Nanobody variants against an Actinomadura DUF3024 protein

The nanobody in this series covered a patch of β-strands on a DUF3024 domain-containing protein from Actinomadura, together with the end of a helix and the neighbouring loops. The surface combined small and aliphatic side chains with exposed backbone and several charged residues.

Target sequence: MGMRFGGHADTAERPAPSNERRVHLDALRDAVQARQELACGMVERRGVTWVSVVGVGGTRRLVEVGCDYGRSTWWFTWSDGRPIVPARDVHRAVDVLIRELAGT

Starting nanobody: EVQLVESGGGVVQPGGSLRLSCAASGFTLSKYEMYWYRQAAGIERELIASITTNGGTKYVDSVKGRFTISRDNSENTMYLQMNSLRAEDTGLYYCARFADSPFVASNGGLYWGQGTLVTVSS

Here is the predicted structure of the unmutated complex.
């Protein structure tokens, strides 16, 4: 689990500017909202948008999902920049989030 | 400053009803997904109900059909109508919203109110 795209806090790299990052995050938000196991909302910190996700019936644990360009495509990322799945694989991203937040 | 103030808790017999309120200030409640959590003694807070900006609602199975989340945007207030209350519903009830920054680490990424106590006992 050591690979990170974009090198978040300290590298001076930024996500590629585009409507595309937000389009991917909107698609994730909509897909998560369709699942009874999860709830989510869009949050913005210092101009950067994330999808915050919690489990229905779960504890107050939450994850924040971002989206960064790397390896010639967009990826959903954990808050520390580690990749989850390619952004085109929205259904798989939702399955990962259910596994991460179910029973927590 | 974001603030959430819960009220409406109290002591009620099994089968009774209560309506909880969450008064929001410092933000427009209708622009955010909003949540009710509850915390029984010795247990971590549990997400029991959510309402989206479009009014979509979700409930944990243990309250589905008995609890109804709603909001009044003109009063900037969210509600939890609790019917058919049971002893296991006893606990502190908190309303919540996602925080703007994870550096509010003690909150775990959520803004909370102070909680309102619901006691269901005969």
């Amino acid at each position: 689990m050591g690979m990170r795209f974009g090198g978040h806090a300290d590298t001076a790299e930024r996500p590629a500017p585009s409507n595309e990052r937000r389009v991917h995050l909107d698609a994730l938000r909509d897909a998560v909202q369709a699942r009874q196991e999860l709830a989510c909302g869009m949050v913005e910190r210092r101009g950067v948008t994330w999808v915050s996700v919690v489990g229905v019936g779960g504890t107050r644990r939450l994850v924040e999902v971002g989206c960064d360009y790397g390896r010639s495509t967009w990826w959903f990322t954990w808050s520390d920049g580690r990749p989850i799945v390619p952004a085109r694989d929205v259904h798989r991203a939702v399955d990962v989030l259910i596994r991460e937040l179910a029973g927590t | 400053e974001v603030q959430l103030v819960e009220s409406g808790g109290g002591v009620v017999q099994p089968g009774g009803s209560l309506r909880l309120s969450c008064a929001a200030s410092g933000f427009t409640l209708s622009k955010y997904e909003m949540y009710w959590y509850r915390q029984a003694a010795g247990i971590e807070r549990e997400l029991i109900a959510s309402i989206t900006t479009n009014g979509g609602t979700k409930y944990v199975d243990s309250v589905k059909g008995r609890f109804t989340i709603s909001r009044d945007n003109s009063e900037n207030t969210m509600y939890l109508q609790m019917n058919s209350l049971r002893a296991e519903d006893t606990g502190l009830y908190y309303c919540a919203r996602f925080a703007d920054s994870p550096f509010v680490a003690s909150n775990g990424g959520l803004y909370w109110g102070q909680g309102t106590l619901v006691t269901v006992s005969s």

All structures and binding outcomes described here were computed, and none was measured. Residues are numbered sequentially along each chain, without an antibody numbering scheme.

In the starting model, the binder's CDR1 and CDR3 loops lay against the target's strands, CDR2 reached the end of the helix, and framework residues met the target loop from Val56 to Arg60. Each round introduced mutations into the best design so far and compared the variant with it.

Round 1. The binder with K58Q+S106E+L110D was predicted to bind far less avidly than the starting design. Binder Lys58, in CDR2, had hydrogen-bonded to the backbone of target Gln33, Arg35 and Leu38. In CDR3, Ser106 had grazed target Arg60, and Leu110 had grazed Arg60 and Leu62. The variant could not be placed reliably on the target, so its contacts were unknown. Losing the lysine's bonds or bringing a carboxylate near a leucine could each have been costly, and the mutations were dropped together.

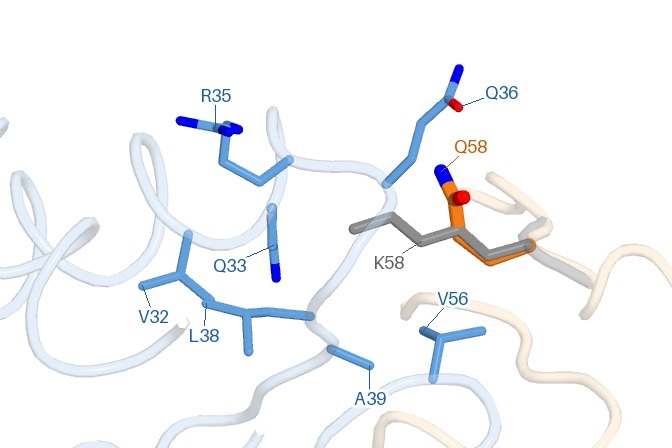
K58Q laid onto the earlier pose near target Gln33, Arg35 and Leu38, with the old side chain gray, the new one orange and target residues blue. Throughout, dashed lines are the polar contacts of just the one model drawn; only those that persist from model to model count as bonds in the text.

Round 2. For F98Y+P102Y, the predicted result was much worse binding. Binder Phe98, in CDR3, had rested on target Cys40, Gly41, Val43, Ser52, Val54 and Leu62, while binder Pro102 lay against target Arg45. No dependable model of the new complex emerged. A hydroxyl may have been hard to bury in the largely nonpolar patch under residue 98, or replacing the proline may have disturbed the loop. The starting design was retained.

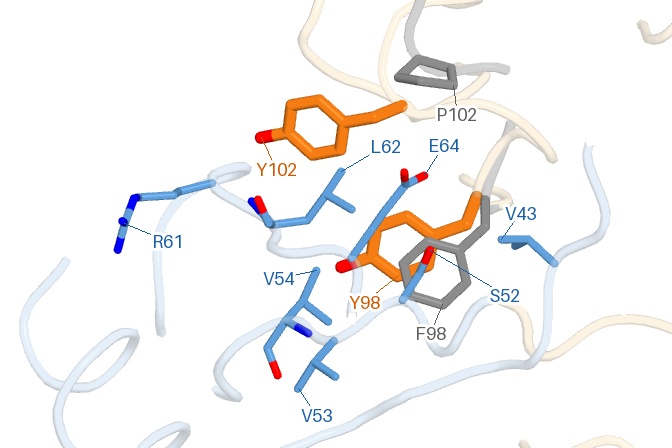
F98Y+P102Y laid onto the earlier pose, with target Val43, Ser52, Val54 and Leu62.

Round 3. Given K58R+F98L+S106N, the variant was expected to fall far short of the starting design in binding. Its position on the target was uncertain, and it was set aside. Arginine kept the charge of binder Lys58 but changed the geometry of its hydrogen-bond donors, and leucine offered the target's strands less surface than Phe98. Either could explain the result, although the change at binder Ser106, beside target Arg60, could not be excluded.

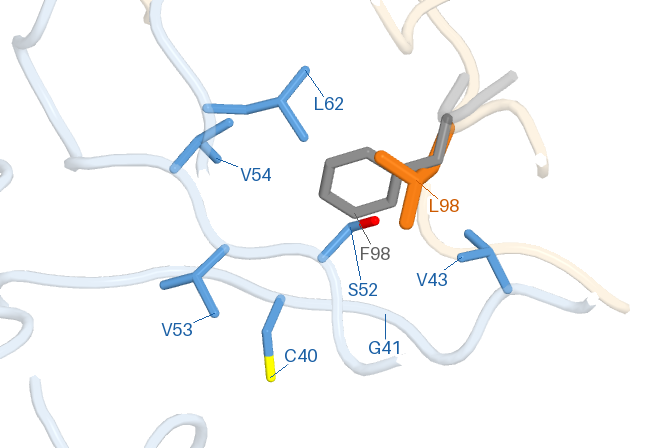
F98L superimposed on the earlier pose, with target Cys40, Gly41, Val43, Val54 and Leu62.

Round 4. When S101T+F103I+G108V was compared with the starting design, the predicted advantage in binding went to the variant. All three mutations lay in CDR3. Binder Thr101 kept the serine's light contact with target Arg45 and also brushed Glu64. Residue 103 had no persistent target contact before or after, and Val108 lost the glycine's faint contacts with target Arg60 and Leu62. These small differences did not explain the gain. The variant became the best design so far.

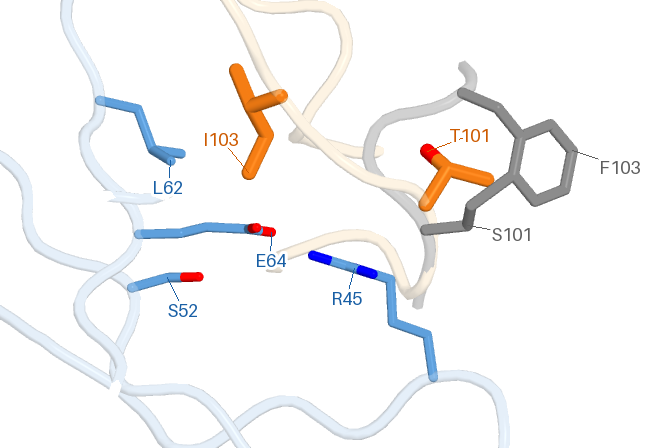
F103I+S101T, with the old binder laid onto the new pose near target Arg45, Ser52, Leu62 and Glu64.

Round 5. The V108G variant was predicted to bind the target better than the best design so far. Restoring glycine to this CDR3 position restored its light contacts with target Arg60 and Leu62, perhaps because a residue without a side chain let the loop approach more closely. The reversion also implied that the previous gain had come from S101T, F103I or both, in spite of the valine. Gly108 was carried forward with Thr101 and Ile103.

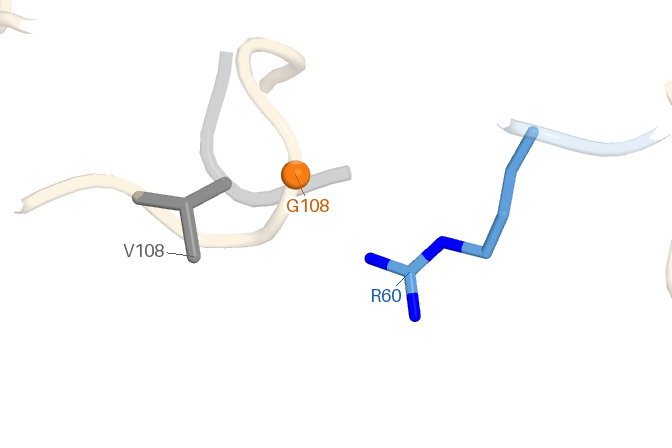
V108G beside target Arg60.

Round 6. Carrying Y35I+K58S+A99K, the binder was predicted to bind far worse than the best design so far. Binder Tyr35, in CDR1, had lain against target Ala39 and Val54, Lys58 had bonded to the backbone around the helix end, and the backbone of Ala99 had hydrogen-bonded to target Arg45. Serine was probably too short to replace Lys58, and a lysine at 99 may have been repelled by the arginine. With three changes and no credible binding pose, the cause remained open, and none was kept.

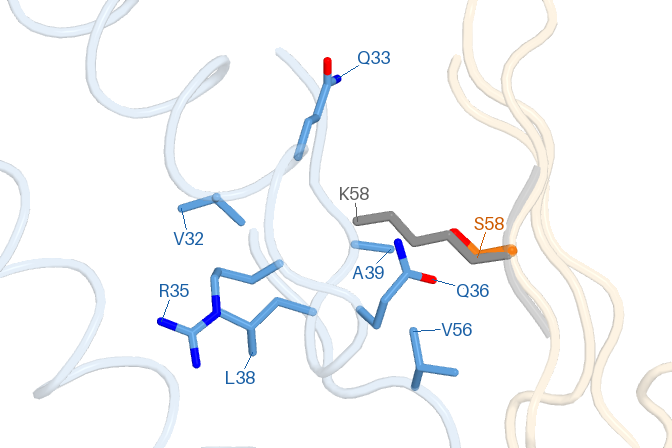
K58S laid onto the earlier pose, with target Gln33, Arg35, Leu38 and Val56.

Round 7. The binder with K58I was expected to bind far less avidly than the best design so far. This round isolated binder Lys58, and its replacement alone left no reliable complex. The last turn of a helix exposes carbonyl oxygens, which suit the positively charged tip of a lysine. Isoleucine could offer nonpolar contact to target Gln33 and Val56 but no side-chain hydrogen bonds, which probably accounted for the loss. Lysine stayed.

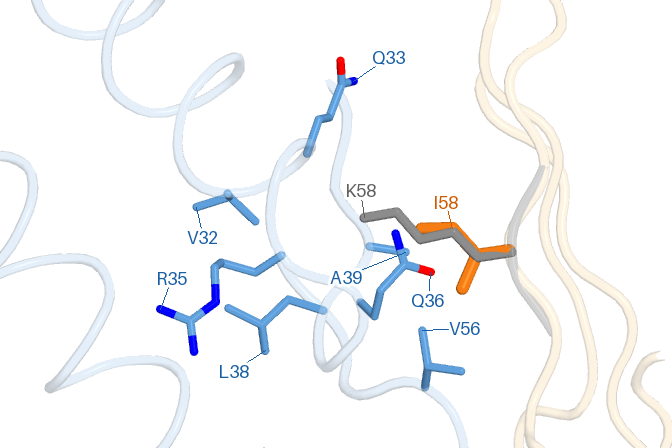
K58I superimposed on the earlier pose, with target Val32, Gln33, Arg35, Leu38 and Val56.

Round 8. For S50F+K58V+D100Q, the prediction was much weaker binding. Binder Ser50, in CDR2, had just reached target Ala39, and Asp100, in CDR3, had skimmed target Val43, Glu44 and Arg45. The variant found no well-defined position and was discarded. In light of round 7, another branched nonpolar residue at 58 could have been enough to cause this, so little could be concluded about the other two mutations.

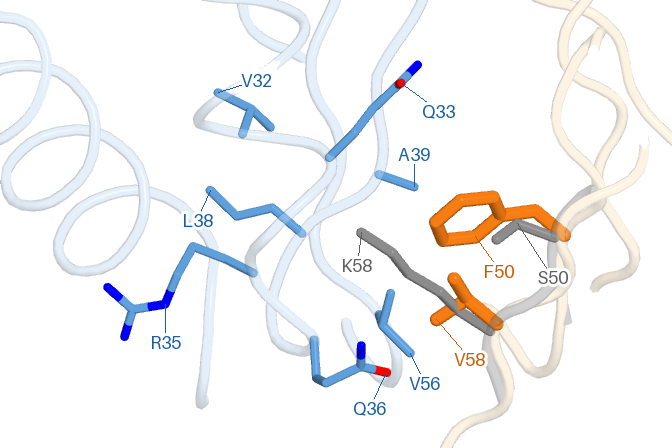
K58V+S50F laid onto the earlier pose, with target Gln33, Arg35, Leu38 and Ala39.

Round 9. The S50D variant was expected to bind far worse than the best design so far. Although binder Ser50 had made only marginal contact with target Ala39, the aspartate variant could not be placed with confidence. A plausible reason was the cost of stripping water from a carboxylate beside a nonpolar side chain. A lightly contacting position was therefore not necessarily free to vary, and serine was retained.

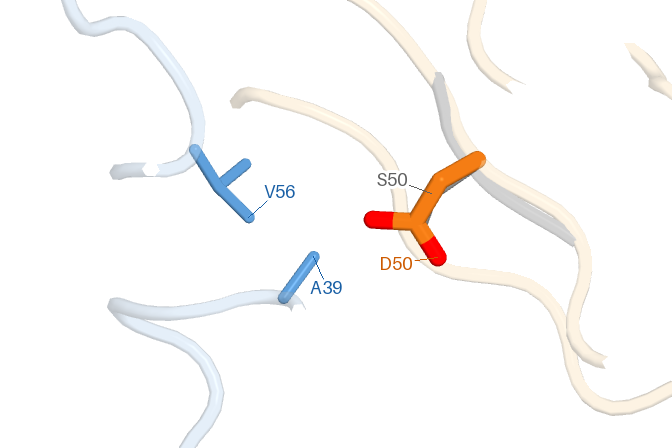
S50D laid onto the earlier pose beside target Ala39 and Val56.

Round 10. Between G109S and the best design so far, the computed advantage in binding lay with the existing design. Binder Gly109, in CDR3, had brushed target Leu62, and serine kept that contact while adding a faint one with target Arg45. The contacts did not account for the decline, though the loop may have favored a backbone shape more accessible to glycine. The mutation was not kept.

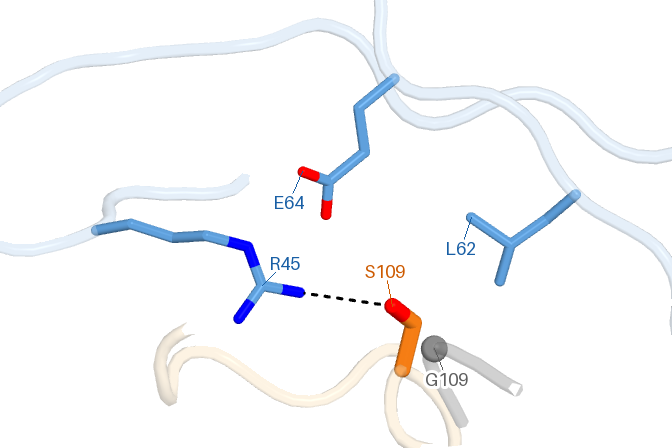
G109S with target Arg45, Leu62 and Glu64.

Round 11. With E33M+G108W, the variant was predicted to bind the target much more weakly. Binder Glu33, in CDR1, had rested against target Gly41, and Gly108 had lain near target Arg60 and Leu62. No trustworthy pose was obtained. Because glycine had already outperformed valine at 108, the bulk of tryptophan was a reasonable suspect, but the methionine was never tested alone. Both mutations were dropped.

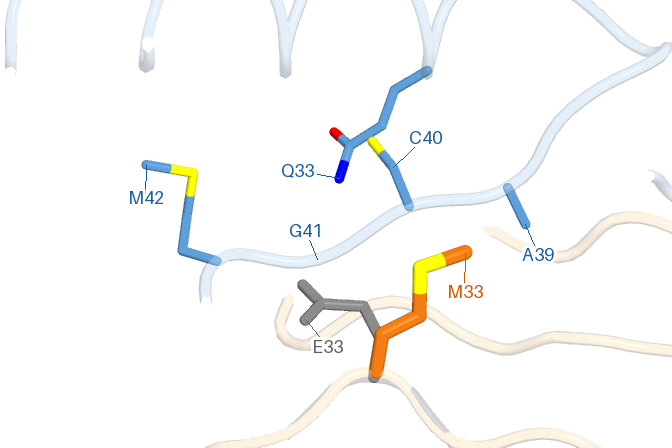
E33M superimposed on the earlier pose, with target Ala39, Cys40, Gly41 and Met42.

Round 12. Carrying N107D+L110F, the binder was predicted to bind better than the best design so far. In CDR3, Asn107 had hydrogen-bonded to target Arg60, whereas Asp107 engaged it through both a backbone hydrogen bond and a salt bridge. Leu110 had packed against target Leu62, and the larger Phe110 spread across Val54, Arg60 and Leu62. Elsewhere, binder Tyr35 exchanged its packing with target Val54 for a hydrogen bond to the Cys40 backbone, and binder Ile103 settled against target Glu64. Charge pairing and broader nonpolar contact may both have helped, but their shares could not be separated. Both mutations were carried forward.

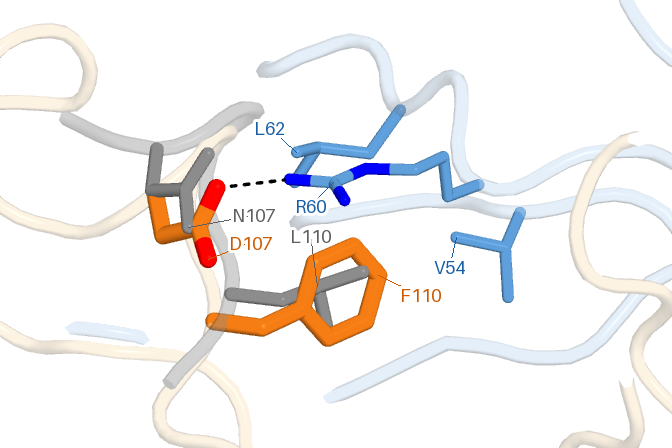
L110F+N107D with target Val54, Arg60 and Leu62.

Round 13. The binder with F110A was expected to bind far less avidly than the best design so far. Alanine removed the ring that had covered target Val54, Arg60 and Leu62, and the complex could no longer be modelled reliably, even with binder Asp107 present. This suggested that position 110 needed substantial nonpolar bulk. Phenylalanine stayed.

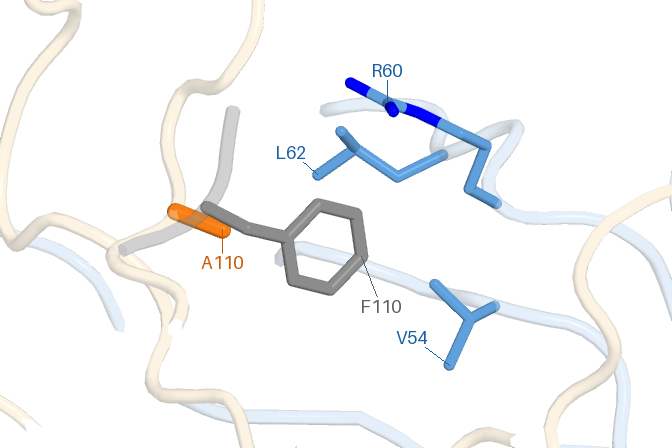
F110A laid onto the earlier pose, with target Val54, Arg60 and Leu62.

Round 14. For A99G+P102A+F110W, the expected result was worse binding. Binder Gly99 lacked the alanine's backbone hydrogen bond to target Arg45 and only grazed Val43, while Ala102 lost the proline's light contacts with target Arg45 and Arg46. Trp110 still covered target Val54 and Leu62 and hydrogen-bonded to the Arg60 backbone. Farther away, binder Tyr35 lost its packing with target Ala39 and its bond to Cys40. Binder Lys64 gained a hydrogen bond to target Gln36, binder Phe98 reached target Glu64, and binder Arg45 no longer lay close to the like-charged target Arg60. The losses, perhaps with a more flexible CDR3, appeared to outweigh these gains. No single mutation could be blamed, and none was kept.

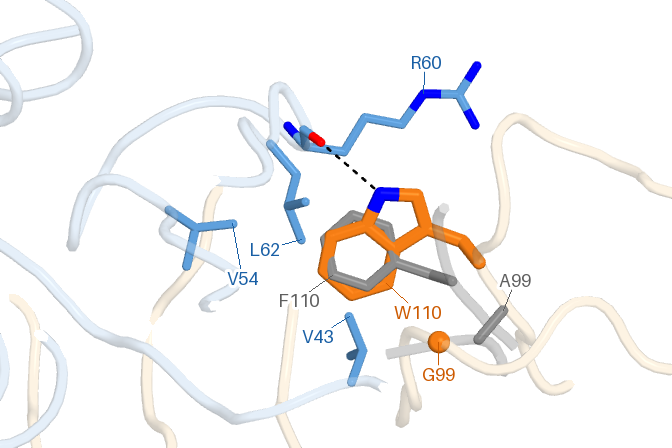
F110W+A99G with target Val43, Val54, Arg60 and Leu62.

Round 15. Given Y35R+T52R, the variant was expected to fall far below the best design so far in binding. Binder Tyr35 had lain against target Ala39 and bonded to the Cys40 backbone, and Thr52, in CDR2, had lightly touched target Gln33. The variant had no convincing placement and was rejected. A long, charged arginine may have fitted poorly against the nonpolar strand surface at 35, or crowded the helix end at 52.

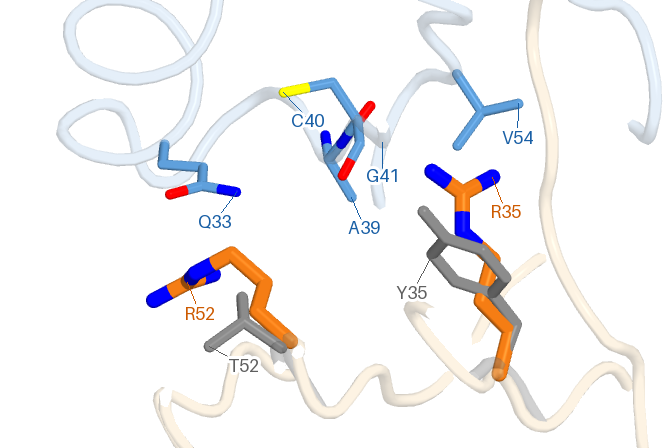
Y35R+T52R laid onto the earlier pose, with target Gln33, Ala39, Cys40 and Val54.

Round 16. Comparing T52A with the best design so far gave an approximate tie in predicted binding. Alanine brushed target Gln33 as threonine had, while binder Glu33 gained packing with target Cys40 and binder Tyr35 with target Val54. The threonine's hydroxyl and branching thus seemed dispensable. With no clear gain, Thr52 was retained.

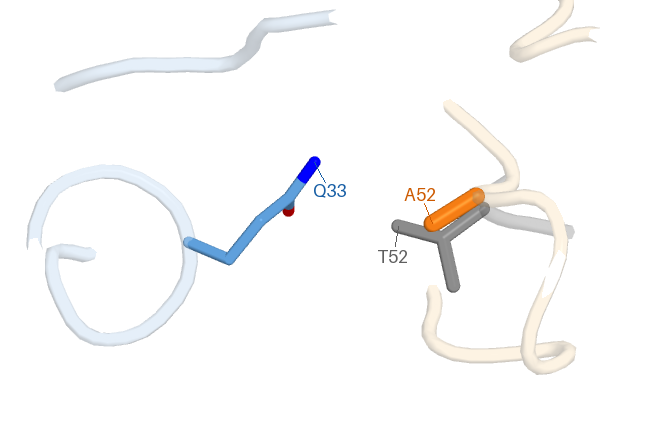
T52A beside target Gln33.

Round 17. The Y35F variant was predicted to bind about as well as the best design so far. Removing the hydroxyl eliminated the hydrogen bond to the backbone of target Cys40, and the ring made only light contact with target Ala39 and Val54. The bond apparently added little, perhaps because it merely replaced bonds to water. Tyr35 was retained.

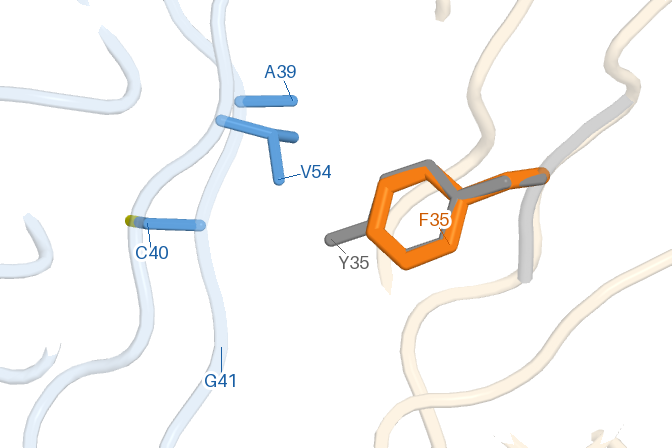
Y35F with target Ala39, Cys40, Gly41 and Val54.

The best design overall came from round 12. It differed from the start by S101T+F103I+N107D+L110F, had a confidently modelled interface, and was predicted to bind far better than the starting nanobody.

Final sequence: EVQLVESGGGVVQPGGSLRLSCAASGFTLSKYEMYWYRQAAGIERELIASITTNGGTKYVDSVKGRFTISRDNSENTMYLQMNSLRAEDTGLYYCARFADTPIVASDGGFYWGQGTLVTVSS

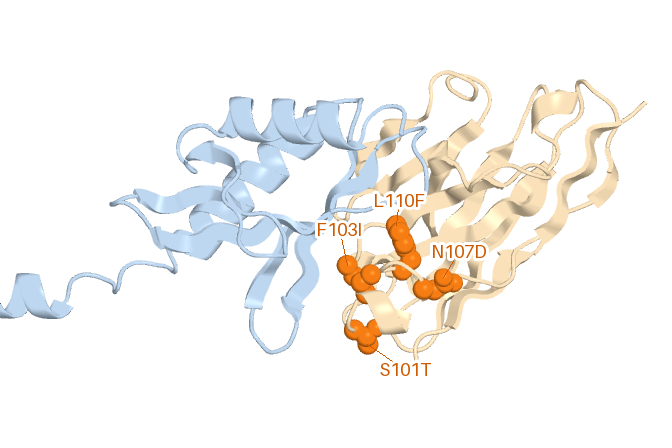
The whole final complex, with the target pale blue, the binder pale orange and the side chains that differ from the start shown as orange spheres.

For this target, the predictions favored a lysine at binder position 58, which in the final model hydrogen-bonded to the backbone of target Val32, Gln33, Arg35 and Leu38. Every variant lacking it fared far worse, although only isoleucine was tested alone. They also favored phenylalanines at binder positions 98 and 110, covering the nonpolar patch around target Val43, Val54 and Leu62. The evidence was direct for 110, whereas 98 was changed only alongside other residues.

Around that patch, the preferred design paired binder Asp107 with target Arg60, bonded the backbone of binder Ala99 and Thr101 to target Arg45, and laid binder Ile103 against target Glu64. Its framework contacts, including backbone hydrogen bonds from Leu47 to target Gly57 and Gly58 and the packing of Tyr37 and Trp112 against target Arg60, were never tested by mutation.

The predictions further favored glycine at binder positions 108 and 109 and a small, neutral serine at 50, and they accepted tyrosine or phenylalanine at 35 and threonine or alanine at 52. The changes they most clearly discouraged were removing the hydrogen-bond donor at 58, placing a negative charge at 50, truncating the side chain at 110, and adding side chains to the CDR3 glycines.